The target is an outer membrane lipoprotein-sorting protein from Runella, possibly just one domain of it, and the binder is a nanobody.

Target sequence: MSIPVSYWKLFVAFFVVNQLIAQNVRKVSATMTMRTAHKGKTINTRAELCYATSGRMVTLFPKPAELYVFNNSNGEIKVFDPTKNTVLQQQNATYSTETTQFFYFLHNRKADLGLSSMGFSLSQTKFEDGLMISTWKSPTPMAKSIKRVELVHKGQNPIFMKYIDPSERTIKKVYYYEYTKLGSVDFPQTITQIDYVTAKDSIITKTAYGALKINEQVTSTLLDFVIPANAKILK

Starting nanobody: DVQLQESGGGLVQAGGSLRLSCAASGSILIFYLMGWWRQAPGKEREFVARISRDGDTDLADSVKGRFTISIDSAENTLALQMNRLKPEDTAVYYCFANFFLLYWGQGTQVTVSS

Computed backbone of the complex, before any changes:
Amino acid sequence: MSIPVSYWKLFVAFFVVNQLIAQNVRKVSATMTMRTAHKGKTINTRAELCYATSGRMVTLFPKPAELYVFNNSNGEIKVFDPTKNTVLQQQNATYSTETTQFFYFLHNRKADLGLSSMGFSLSQTKFEDGLMISTWKSPTPMAKSIKRVELVHKGQNPIFMKYIDPSERTIKKVYYYEYTKLGSVDFPQTITQIDYVTAKDSIITKTAYGALKINEQVTSTLLDFVIPANAKILK
Amino acid sequence: DVQLQESGGGLVQAGGSLRLSCAASGSILIFYLMGWWRQAPGKEREFVARISRDGDTDLADSVKGRFTISIDSAENTLALQMNRLKPEDTAVYYCFANFFLLYWGQGTQVTVSS
């Protein structure tokens, strides 16, 4: 007895449709945990977020009381406190979603992670042990604090950044790892930052993204949240 | 361009109290981590206290039980309550905050006389 031809047609159509849907990310939801360690003690921040590739992000910090943060690609930020029914709003380019990891990885900016947009200029590229190492010179306004950034790629993926001050001291390291597929792109689920206050004293922050979902898999309603019209506007 | 401004420093007798405040140019509530570091004359900068968005706090052993860190969301400030001050607490105190970068204030002087 042969298998009916209809099973093959359903099987093929299923594969084609799934491949096309998985390639284009329009929104992503995640859990975020930041663990900061200093002198053997760790403290934690947790959040839930949803990012639309159109440029909007909503982040929920559930503790100690719920707080909603809304930001967009234009640098507008709103902070809503549902317990007090208050909203603080501000305009600042620093809060733009175009300075976020979601923007860099989902909009094909992982070649420089926004360094050129911040005014850094590429001064050197070399290849060593299968890695690409690029050196980026700081713009004049930053030159007193940061002399250069070294950025390392494995293939197309950034894996390491190092910030160096005018005295040739390392002031920050960033590691990108635990890459996973998020639609058609590689996305680092874990980022470790080391901020050097002195050569012997550093703050280590590990950011982990979990429960990553895209498009129709996103059940979060964060992007649809509307701040109550009667919320008191703080200045 | 996040800007942090400390206030509340000054001269105090040993055993006294001071309250430091740190105001941010933007909403303080977006920071994942905030805190205080200090630098005494002739010494390296050292950690004092930090607080996370979740309300977890951590204090240096040398100030534990004497200092309290808090966020005042109504005032949009980070605070450091310093009680039972000792001459060794004399230092410039720096506010810091973490958003996408680590931001520092310009510092405020605390002097504890014996």

The site is mostly beta strands, bordered by loops and a little helix. Residues are numbered sequentially along each chain, not by an antibody scheme. Every structure and binding outcome here is computed, not measured.

Q: Is the L29G/R53G mutant predicted to bind worse than the starting design?

A: Yes, worse. These replacements strip side chains from CDR1 and CDR2. Neither design docks reliably, so contacts cannot explain the loss.

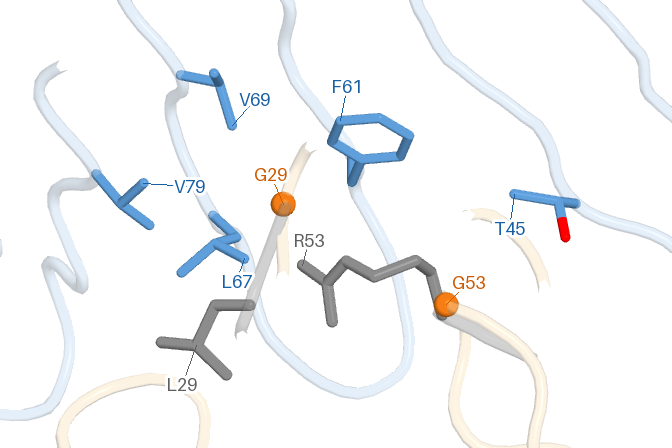
L29G and R53G with target T45, F61, L67, V69 and V79; close-ups show old side chains in gray, new ones in orange and target residues in blue. Dashes in these pictures mark polar contacts in a single prediction; the text goes by what most predictions agree on, which may be fewer bonds.

Q: Should I51P be considered a gain-of-binding mutant?

A: No, it loses predicted binding. Proline removes a backbone hydrogen-bond donor and might distort CDR2, though the pose is too uncertain to tell.

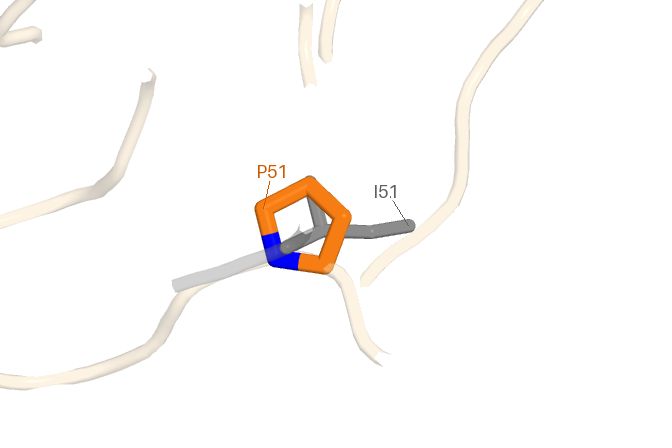
I51P, with the old binder laid onto the new pose and no target residue close enough to draw.

Q: Suppose I30E were present. Would the nanobody be a poorer binder?

A: Yes, a poorer one in the prediction. A greasy CDR1 side chain becomes charged, but no dependable pose shows what it meets.

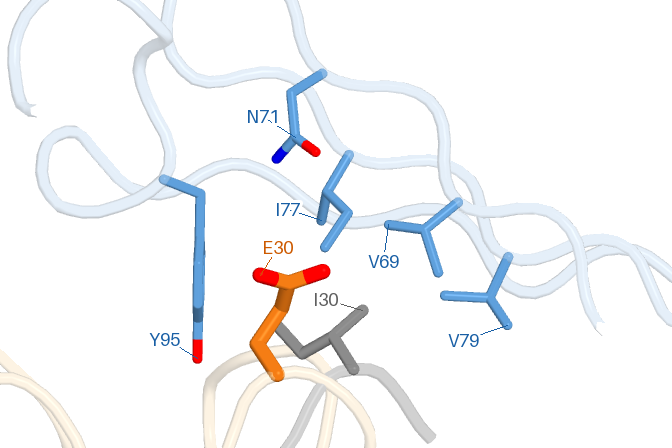
I30E with target V69, N71, I77, V79 and Y95.

Q: Does D58E improve complementarity with the target?

A: No, predicted binding is about unchanged. This CDR2 replacement keeps the charge and adds one carbon, and the docking stays uncertain.

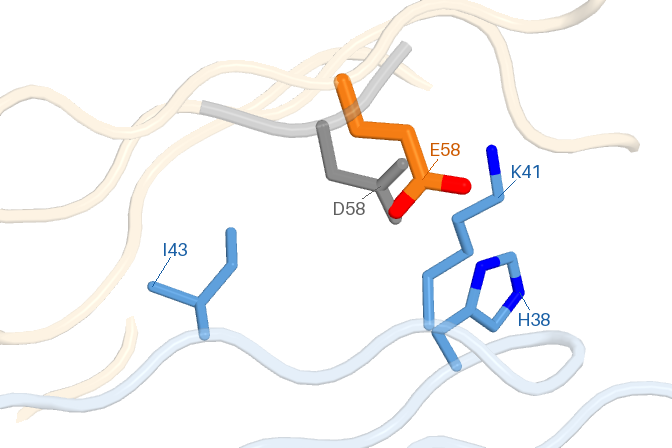
D58E with target H38, K41 and I43.

Q: Is D54S bad news for binding?

A: No, neither good nor bad in the model. CDR2 sheds a negative charge, still without settling on the target.

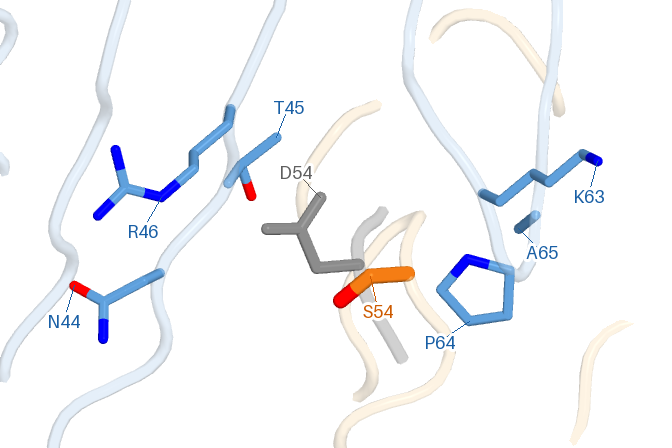
D54S with target N44, T45, R46, K63, P64 and A65.

Q: Is the S52Y/D54N mutant expected to bind worse than the best design so far?

A: Yes, worse. CDR2 gains an aromatic ring and trades an acid for an amide. There is no trustworthy pose, and the two effects cannot be separated.

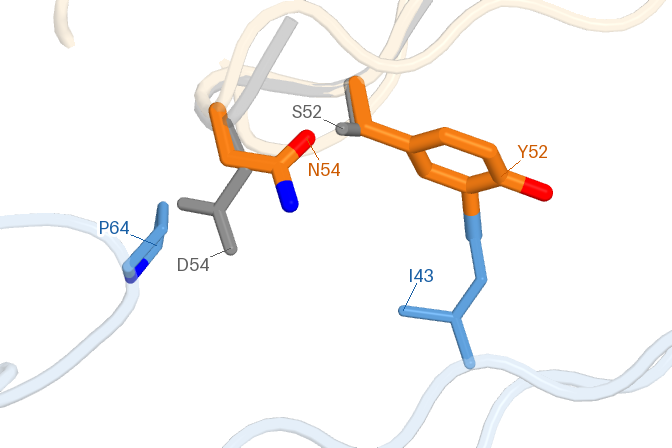
S52Y and D54N with target I43 and P64, the old binder laid onto the new pose.

Q: Should F99E count as a gain-of-binding mutant?

A: No, it loses computed binding. Swapping a CDR3 ring for an acid may remove useful hydrophobic surface, but the placement remains unreliable. The starting design stays the best so far.

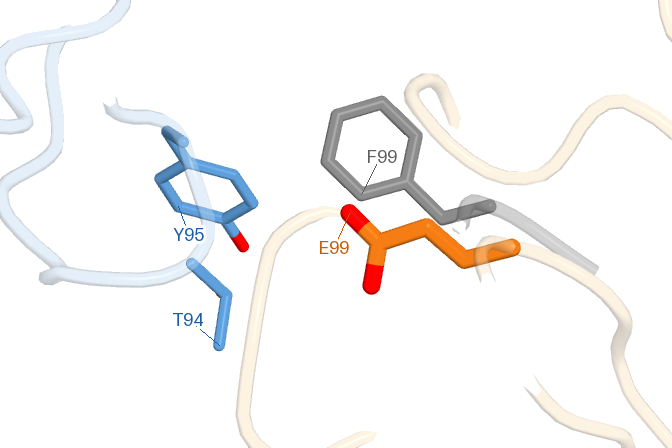
F99E with target T94 and Y95.

Q: Suppose L101D were present. Would this be a poorer binder?

A: No, a far better one by prediction, and the replacement is kept. The nanobody now docks convincingly. D101 in CDR3 forms a salt bridge with target K172 and a hydrogen bond to target Q193, neither of which a leucine side chain can make. These bonds seem to outweigh the like charge of target D195 nearby.

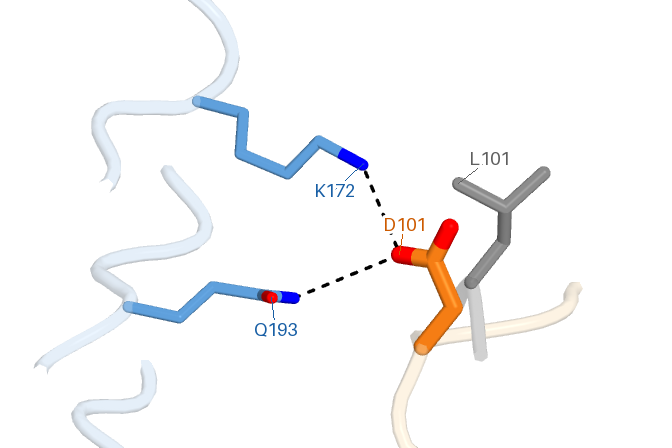
L101D with target K172 and Q193.

Q: Does S27E improve the fit with the target?

A: No, predicted binding worsens greatly. In CDR1, serine rests against target V79, while glutamate touches both V79 and L88. Holding a charge against these hydrophobic side chains is probably costly. Binder S25 also loses its backbone hydrogen bond to target Y95.

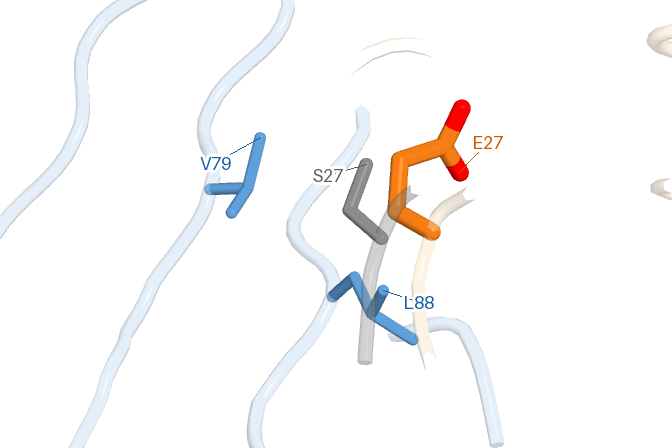
S27E with target V79 and L88.

Q: Is R53Y bad news for binding?

A: Yes, the model finds it bad news. The CDR2 arginine lies against target F61 and hydrogen-bonds to the backbone of target K63. Tyrosine leans on K63 and P64 instead, perhaps a poor exchange because it supplies no new hydrogen bond. Binder S25 also switches its backbone bond from target Y95 to Q90.

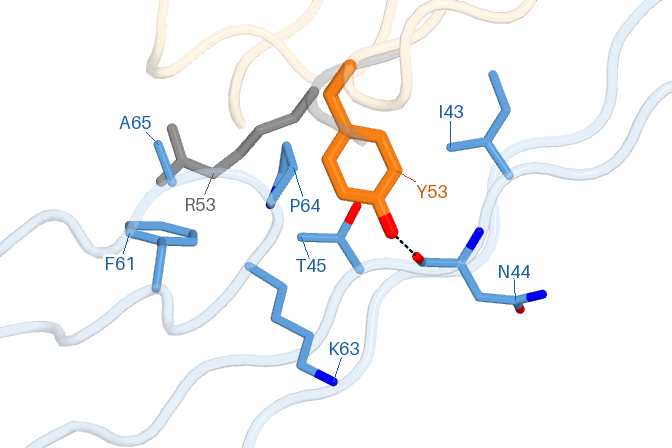
R53Y with target I43, N44, T45, F61, K63, P64 and A65.

Q: Is the Y32Q/L102N mutant predicted to bind worse than the best design so far?

A: No, it is better, and both replacements join L101D. In CDR1, Y32 touches target M34, T45 and F61. Glutamine gives up F61 but hydrogen-bonds to T36 and T45. In CDR3, L102 touches target D195 and I203, whereas asparagine leaves I203 and adds a hydrogen bond to D195. Binder framework residue W37 also gains a hydrogen bond to target D201.

Both amides plausibly suit their polar neighbours, but neither can be credited alone.

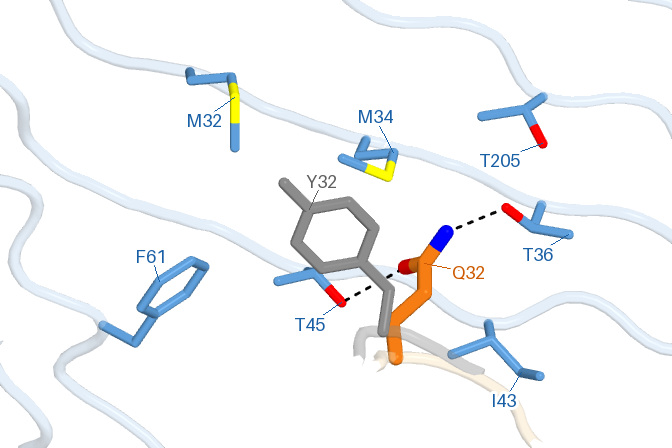
Y32Q with target M32, M34, T36, I43, T45, F61 and T205.

Q: Should L33P be considered a gain-of-binding mutant?

A: No, it is computed to be about neutral, and it is not kept. Proline preserves this CDR1 position's contact with target I43 and adds T36. Next door, binder Q32 gains I43 but loses M34 and its hydrogen bonds to T36 and T45. The changes may roughly cancel, suggesting those bonds are not indispensable.

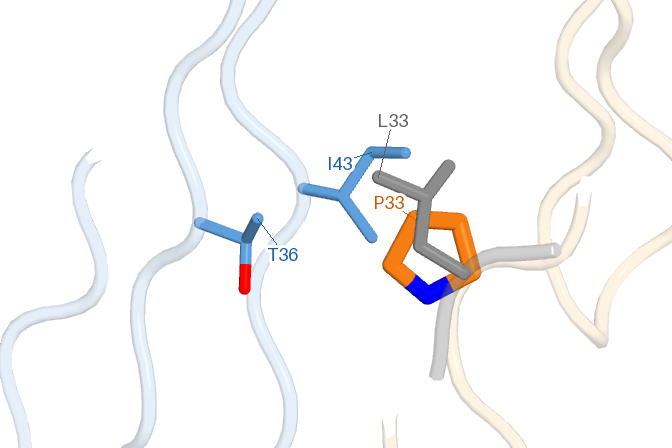
L33P with target T36 and I43.

Q: Suppose G26W were present. Would the nanobody be a poorer binder?

A: Yes, it is expected to be poorer. The backbone of this CDR1 glycine hydrogen-bonds to target Q90. Tryptophan loses that bond and lies against target Y95, while binder I30 shifts from Y95 to V69. The bulky ring may disturb the loop more than its packing, and a new S25 bond to Y95, can repay.

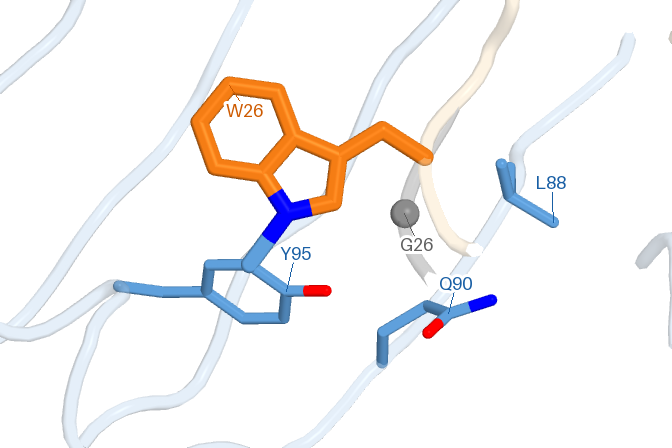
G26W with target L88, Q90 and Y95.

Q: Does N98S with D101L improve complementarity at the interface?

A: No, modelled binding worsens. In CDR3, N98 only grazes target M34, T36 and T205, and serine just brushes T205. Leucine at 101 hardly reaches target K172 and Q193, forfeiting the salt bridge and hydrogen bond. Given the earlier L101D result, this reversal is the likelier cause, although N98S may contribute.

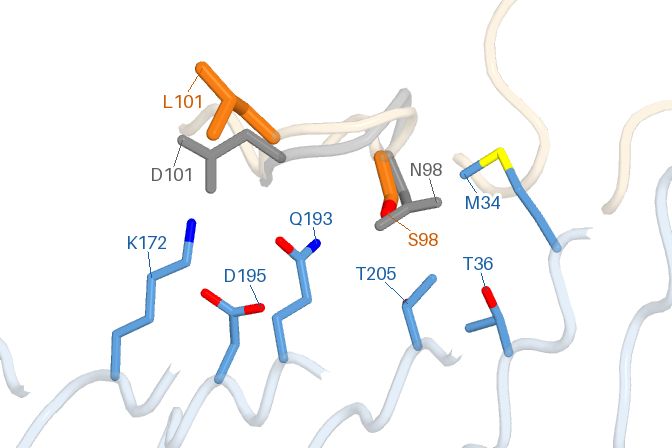
N98S and D101L with target M34, T36, K172, Q193, D195 and T205.

Q: Is R53E bad news for binding?

A: No, it is predicted to make little difference, and arginine stays. Glutamate abandons target F61 and the K63 backbone, but touches I43 and hydrogen-bonds to T45. Binder Q32 gains bonds to the target backbone at M34 and I43. Since either charge serves here and tyrosine does less well, a flexible side chain that finds a polar partner may matter more than its sign.

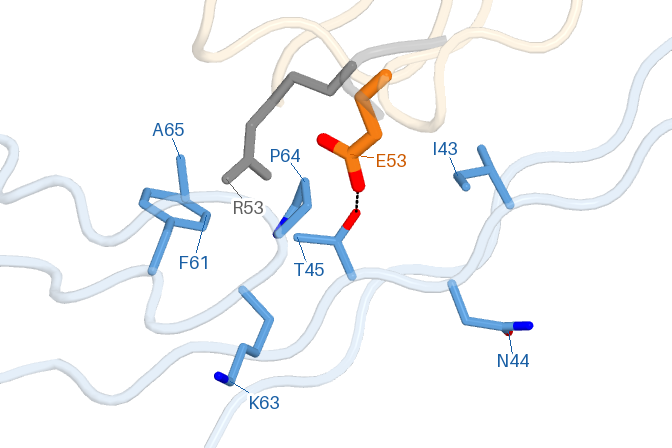
R53E with target I43, N44, T45, F61, K63, P64 and A65.

Q: Is the L33F mutant predicted to bind worse than the best design so far?

A: No, it is better, and it is kept. Leucine touches only target I43, while phenylalanine spans I43 and I203. Bridging two hydrophobic side chains, which neither leucine nor proline manages, probably explains the gain. Binder F100 also gains a backbone hydrogen bond to target Q193, though W37 loses its contact with I203.

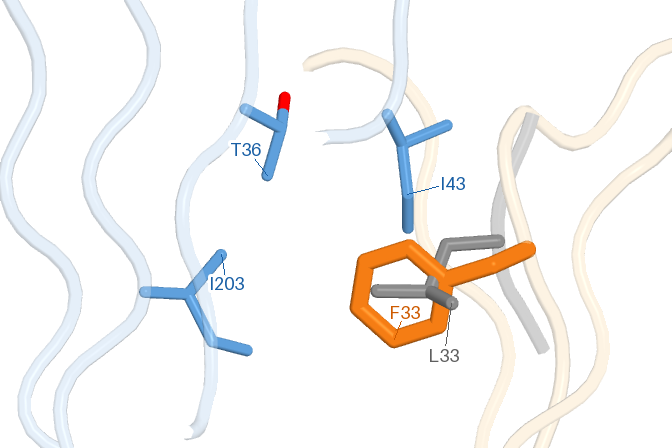
L33F with target T36, I43 and I203.

The best design overall carries Y32Q, L33F, L101D and L102N. It has a confidently modelled interface and is predicted to bind far better than the start.

Final sequence: DVQLQESGGGLVQAGGSLRLSCAASGSILIFQFMGWWRQAPGKEREFVARISRDGDTDLADSVKGRFTISIDSAENTLALQMNRLKPEDTAVYYCFANFFDNYWGQGTQVTVSS

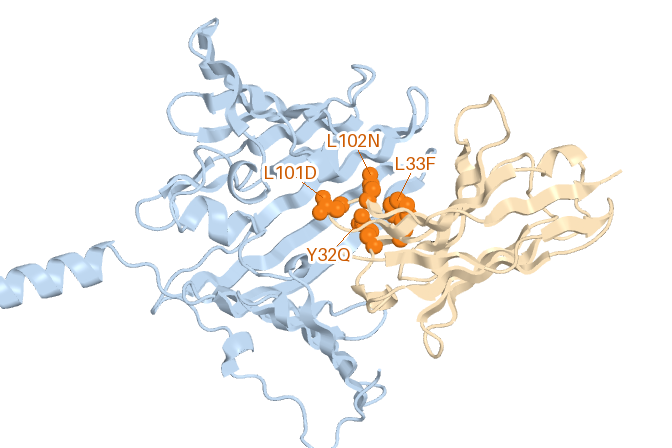
The whole final complex, with the target pale blue, the binder pale orange and the side chains that differ from the start as orange spheres.

For this target, the predictions most clearly favor an aspartate at binder position 101, facing target K172. They also favor an aromatic ring at 33 to bridge target I43 and I203 and, as a pair, amides at 32 and 102 to hydrogen-bond with target T36, T45 and D195.

Hydrophobic contacts fill out the modelled interface. Binder L29 and I30 cover target L67, V79 and Y95, while binder F99 and F100 meet target M34, with F99 also reaching F61. The framework helps through W37 at target H38 and D201, and W104 at target V197.

The predictions favor keeping binder positions 26 and 27 small and uncharged, and position 53 flexible and polar. They argue against an acid beside target V79 and L88, a bulky ring at 26, tyrosine at 53 and leucine at 101. More tentatively, since those poses are uncertain, they also disfavor acids at 30 and 99 and proline at 51.